# Editing a nanobody against a bacterial FHA protein

Target, a bacterial FHA protein: MVLSKVVTTIGKPGVAVASITKRHQGHVLAHVEGPDRPLLNGTPMGESPVPLKHGDRITLAGTEMQFEQG

Starting nanobody, numbered sequentially: EVQLLESGGGLVQAGDSLRLSCAASGRTSSIRLDGWFRQAPGKEREFVAAIRWNGERIYYADSVKGRFTISRDNAKNTVYLQMNSLKPEDTAIYYCAASLFVPINGLPGGGGIAYWGQGTQVTVSS

Folding the sequences together gives this model.
């Protein structure tokens, strides 16, 4: 089965850019580029993409926001 | 994918009203916040207004409170910005915006916006 995915980017070029990939089972967040790493629930993201869960708090380019599902 | 298309801009006189519309199409089910930003000549893009997908919370920049009203028609997948008592300082390109996130504290920031429209010009002459 071929999984459908949609990718978009968020953030501020030159500071912090992340990607959001929608997959069959949810959304995945990954660091793309920039000197500031996105924070996920207060912890800087590593190199690996991370599945987003309802209520996750993301800090990106100085903006703090919450992922909501449902 | 999500596409946002603004309409309703134009040239008006101070004190007039305008209503902007933003029609969303594509895979919109993940959108949780719809809103408007604007950019005046020589300035950075700034937040104007936003509304949660379920209508529970509405956000306004201080500069537009009491004059602008944001609303959403879920059946048409369309967000409106009613702009009353327009001032010359409201002159800008107005951009529709959509996010998969909601703000935790304060007003929505542009960094969390996943989808932008092409913009519609609003010009308010004195």
């Amino acid at each position: 089965m071929v999984l459908s995915k949609v990718v978009t980017t968020i953030g501020k070029p030159g500071v912090a850019v992340a990607s959001i990939t929608k997959r069959h089972q949810g959304h995945v967040l990954a660091h793309v580029e920039g000197p500031d790493r996105p924070l996920l629930n207060g912890t800087p993201m590593g190199e690996s993409p991370v599945p987003l869960k309802h209520g996750d708090r993301i800090t990106l380019a100085g903006t703090e926001m919450q992922f909501e599902q449902g | 994918e999500v596409q946002l298309l603004e309409s309703g801009g134009g040239l008006v006189q101070a004190g007039d009203s305008l209503r902007l519309s933003c029609a969303a199409s594509g895979r919109t089910s993940s959108i949780r916040l719809d809103g408007w930003f604007r950019q005046a000549p020589g300035k950075e893009r700034e937040f104007v207004a936003a509304i949660r997908w379920n209508g529970e919370r509405i956000y306004y920049a201080d500069s537009v409170k009491g004059r602008f009203t944001i609303s959403r028609d879920n059946a048409k997948n369309t967000v409106y910005l009613q702009m009353n008592s327009l001032k010359p300082e409201d002159t800008a390109i107005y951009y529709c915006a959509a996010s998969l996130f909601v703000p935790i504290n304060g007003l929505p920031g542009g960094g969390g916006i996943a989808y932008w429209g092409q913009g519609t010009q609003v010009t308010v002459s004195s």

All structures and binding effects described here are computed predictions, not experimental findings.

## The CDR3 loop and its neighbors

The first step combined R32N in CDR1 with N105Q and Y115H in CDR3, and predicted affinity fell sharply. R32 had hydrogen-bonded to the backbone of target E68, Y115 had rested on target T8, and N105 had only grazed target E64. The variant could not be placed reliably, leaving the cause unclear.

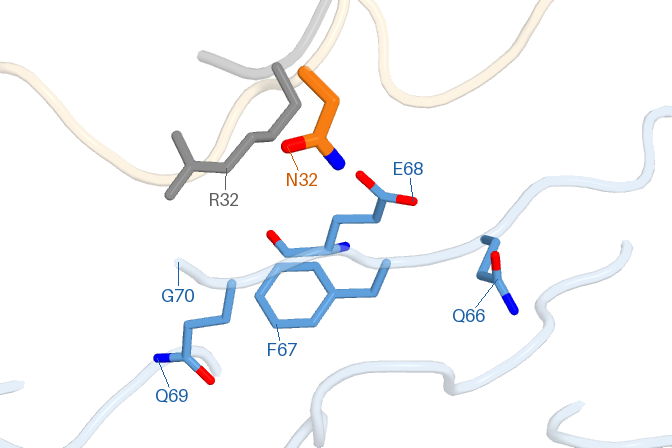
R32N overlaid on the earlier pose near target Q66 to G70, with the old side chain gray, the new one orange and target residues blue. These views use one predicted model apiece and draw its polar contacts as dashes; a bond that most other predictions lack is treated as absent in the text.

With I104V and G112M, the modelled interaction got stronger. V104 kept isoleucine's contacts with target R57 and E64 to Q66 and added a backbone hydrogen bond to E64. M112 supplied a nonpolar side chain against target M65, which glycine had scarcely reached. Either gain may have outweighed the loss of binder R52's salt bridge to target E68. This became the running best.

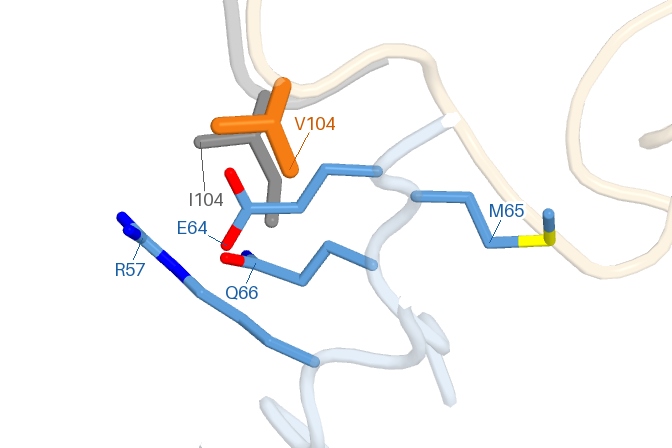
I104V beside target R57, E64, M65 and Q66.

L107I and G111Y gave a design predicted to bind more weakly, and it was dropped. Position 107 made no lasting contact. Y111 kept the backbone bond to target G11 and lay against G11, K12 and A61, but V104's backbone bond and Y115's packing disappeared, possibly offsetting that gain.

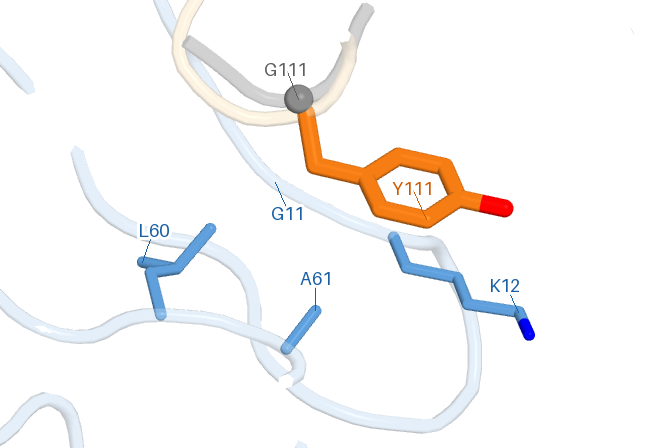
G111Y with target G11, K12, L60 and A61.

Predicted affinity fell with L100V and Y115R, so neither was kept. The shorter valine still touched target F67 but no longer reached I20, while arginine gave up the ring's contact with target T8. Both losses plausibly mattered.

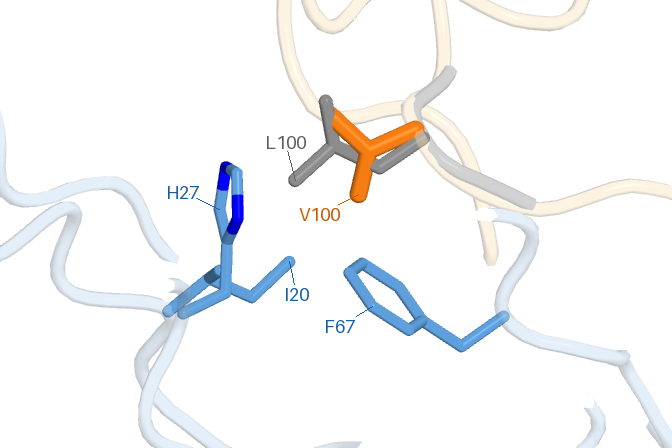
L100V near target I20, H27 and F67.

R27M and I113V were predicted to be tolerated, and the running best stayed. M27 settled against target V6, which arginine had only brushed in the running best, without evident benefit. Position 113 remained on the fringe of target T9 and I10.

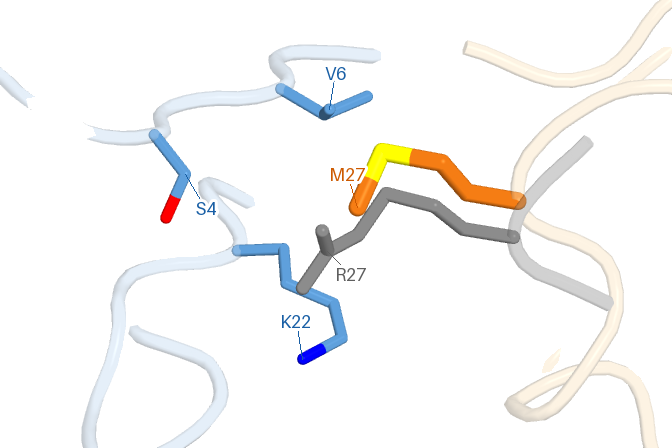
R27M near target S4, V6 and K22.

## Along the target's E64 strand and G11 loop

V104E and G111S left predicted affinity about level and were not adopted. E104 lost contact with target Q66, but both positions retained their backbone bonds, to target E64 and G11 respectively. Such bonds need no particular side chain, which may explain the tolerance.

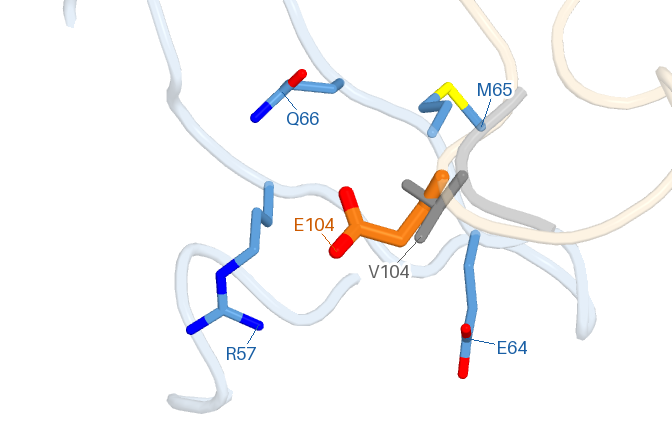
V104E beside target R57, E64, M65 and Q66.

The next step, D34V, G111Y and I113F, hardly changed the modelled interaction, so the running best stood. Y111 covered target G11, K12 and A61 and this time hydrogen-bonded to K12. V34 made no stable contact, and F113 merely skimmed target I10. Binder L100 lost target F67, perhaps helping to cancel the gains.

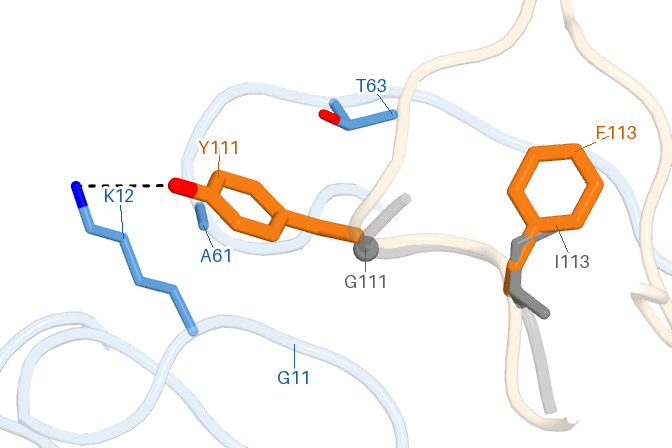
G111Y and I113F with target G11, K12, A61 and T63.

G111W with I113T was predicted to be damaging and was discarded. Tryptophan covered the same patch as tyrosine, without a bond to target K12, and T113 stayed peripheral. Binder R32 and V104 lost their bonds to the target backbone, suggesting a less favorable fit elsewhere.

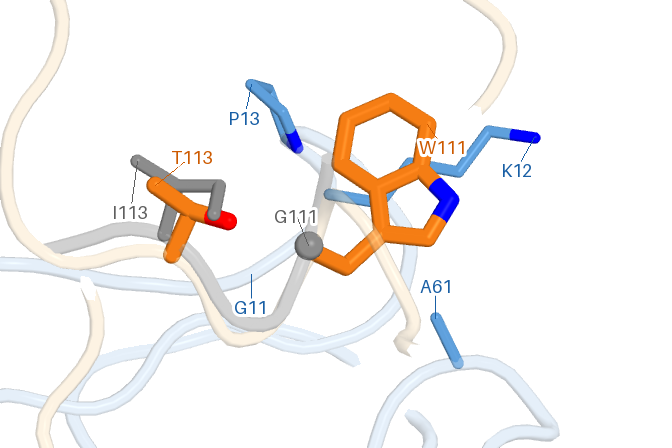
G111W and I113T with target G11, K12, P13 and A61.

Predicted affinity held steady with W53Y, V104I and I113Y, which were not carried forward. In CDR2, Y53 largely withdrew from target G70, while Y113 remained marginal. The restored I104 kept the backbone bond to target E64, so that bond did not require valine.

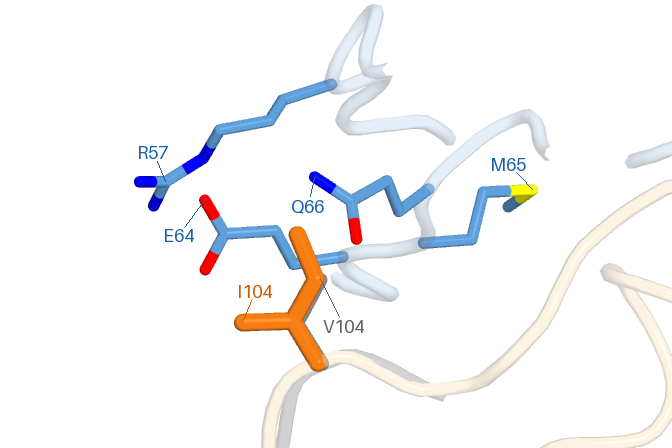
V104I beside target R57, E64, M65 and Q66.

R32K, L100S and V104E together were predicted to bind far more weakly and were rejected. No dependable pose emerged. Since E104 had been tolerated earlier, suspicion fell on replacing R32's hydrogen-bonding group at target E68, or on putting a small polar serine against nonpolar target I20 and F67.

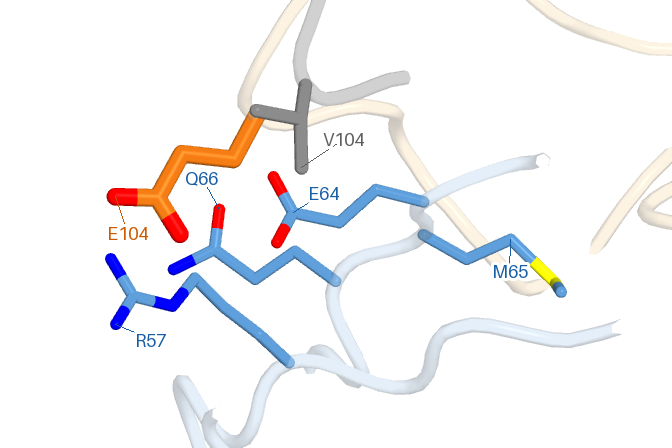
V104E near target R57, E64, M65 and Q66.

## The hydrophobic patch and the E68 edge

The modelled interaction got weaker with F101L and V104A, and the running best remained. F101 had nestled among target I10, I20, L52, I58 and M65 to F67, whereas leucine no longer reached I10 or L52. A104 kept its backbone bond but lost target R57 and Q66. Both smaller side chains probably left the surface less well filled.

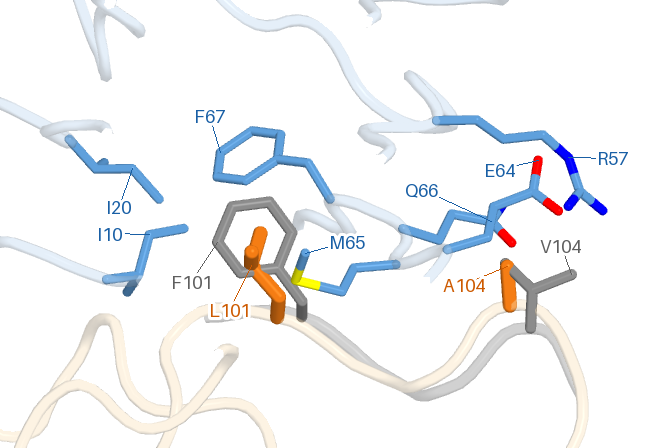
F101L and V104A with target I10, I20, R57 and E64 to F67.

L100Y and N105K made little difference to predicted affinity and were set aside. Y100 preserved leucine's contacts with target I20 and F67 and extended to H27, so there was apparently room for a ring. K105 lost only a faint contact with target E64.

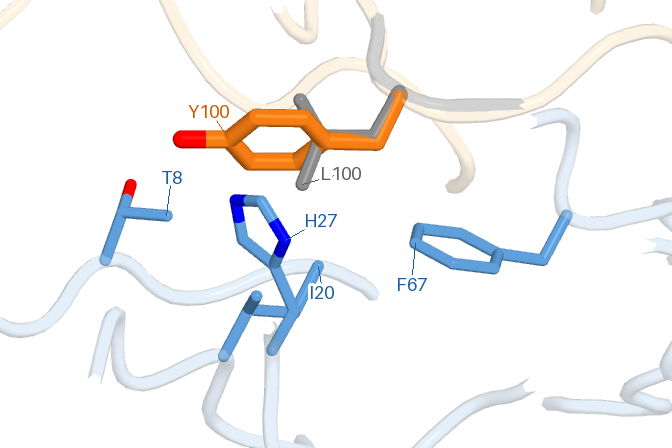
L100Y with target T8, I20, H27 and F67.

After R27S and R32Y, predicted affinity fell, and the pair was dropped. S27 only brushed target K22. Y32 spread over target E68 to G70, trading arginine's bond to the E68 backbone for one to G70. Binder L100 gained a backbone bond to target E68 but lost I20. Removing a positive charge beside acidic E68 may also have hurt.

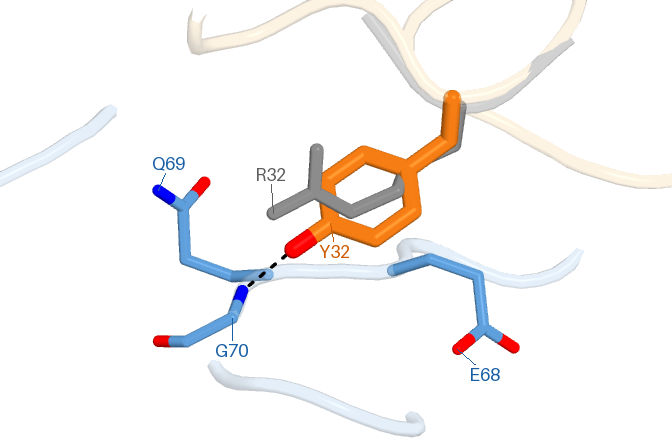
R32Y beside target E68, Q69 and G70.

R27N, F101Y and V104L were predicted to be severely damaging and were not kept. With no trustworthy pose, the cause was uncertain. R27 had been peripheral and V104 had lain along the target's E64 strand, but F101 had occupied a hydrophobic pocket, where an added hydroxyl could lack room or a bonding partner.

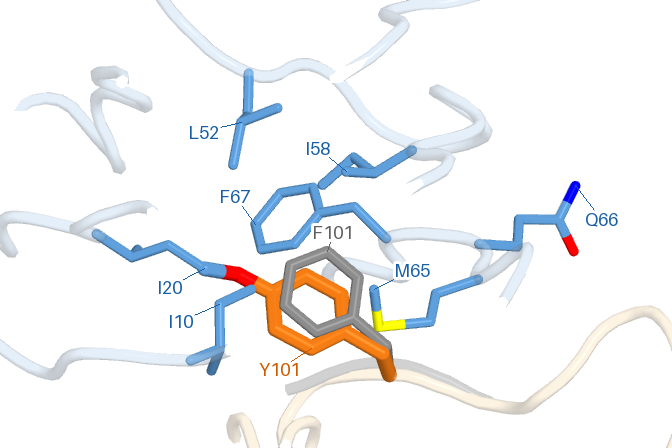
F101Y among target I10, I20, L52, I58, M65, Q66 and F67.

## CDR3 contacts from T63 to T8

The design carrying V102I, G109S and G111Y was predicted to bind more tightly and became the running best. I102 preserved the backbone bond to target Q66 and the contact with E68. S109 hydrogen-bonded to target T63, where glycine had made no lasting contact, and Y111 again covered target G11, K12 and A61, bonding to K12. Earlier Y111 designs had not improved, so the benefit may have come from its partners or from the combination.

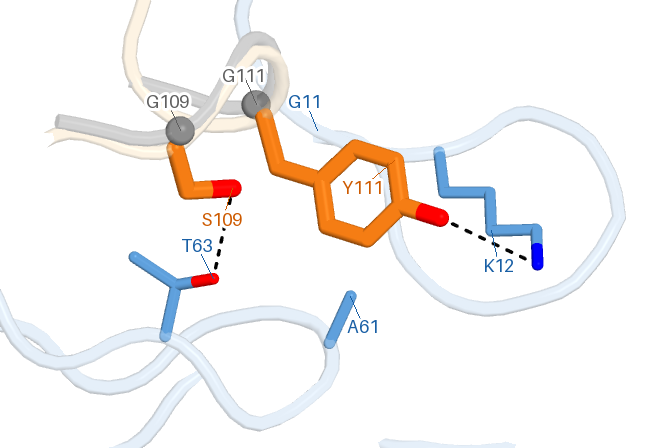
G111Y and G109S with target G11, K12, A61 and T63.

With R32F, S109W and A114V, the modelled interaction got much weaker, and the edits were discarded. F32 lay over target E68 to G70, and W109 against target T63 and M65, but each lost its predecessor's hydrogen bond. V114 lost the backbone bond to target T8, and binder Y115 also left T8. Added bulk apparently could not replace those polar contacts.

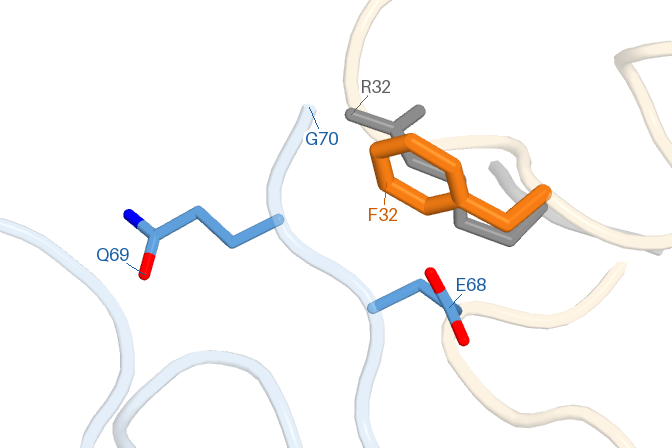
R32F beside target E68, Q69 and G70.

Predicted affinity dropped steeply with F101I and Y115S, leaving the running best in place. No credible pose was found. Both edits removed aromatic rings, one from the target's hydrophobic pocket and one from target T8, and either could have been responsible.

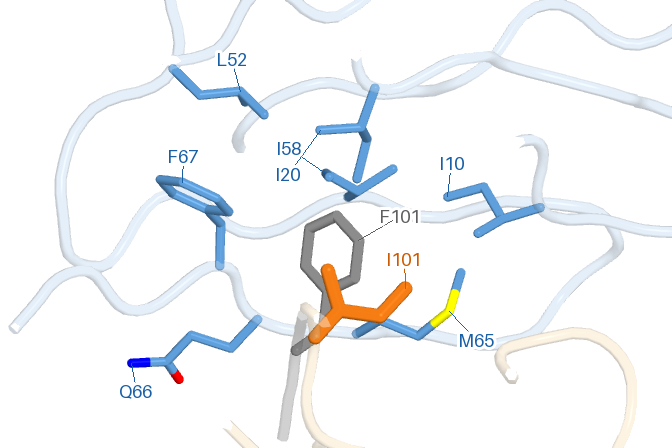
F101I among target I10, I20, L52, I58, M65, Q66 and F67.

## What this target wants from a binder

The best design overall carried V102I, I104V, G109S, G111Y and G112M, and was predicted to bind far more tightly than the start: EVQLLESGGGLVQAGDSLRLSCAASGRTSSIRLDGWFRQAPGKEREFVAAIRWNGERIYYADSVKGRFTISRDNAKNTVYLQMNSLKPEDTAIYYCAASLFIPVNGLPSGYMIAYWGQGTQVTVSS

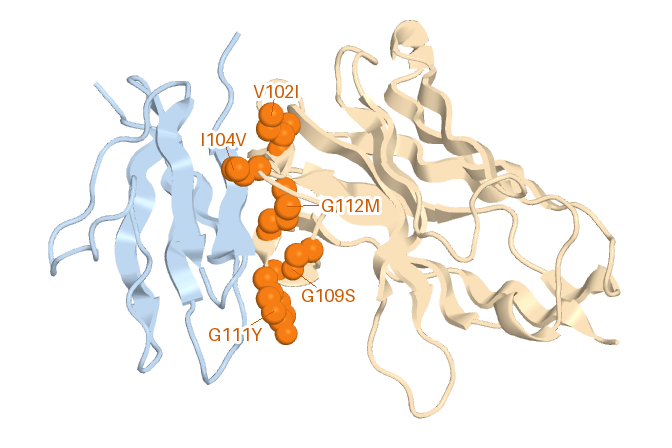
The whole final complex, with the target pale blue, the binder pale orange and the changed side chains as orange spheres.

The predictions favor an interface carried by CDR3, with binder F101 filling the pocket around target I10, I20, L52 and I58. Beside it, position 100 suits leucine or tyrosine, long enough to reach target I20. Binder positions 102, 104, 111 and 114 bond through their backbones to target Q66, E64, G11 and T8, with valine or isoleucine fitting at 102 and 104.

Around this core, the models favor methionine at binder position 112 against target M65, a small hydrogen-bonding serine at 109 facing target T63, and, in that company, tyrosine at 111. They also favor retaining binder R32 at target E68 and Y115 on target T8.

Every design that replaced binder R32, F101 or Y115, or shortened L100, was predicted to bind more weakly, so those changes look best avoided, although each came with other edits. Extra contact area alone did not reliably raise predicted affinity, especially when existing hydrogen bonds were lost.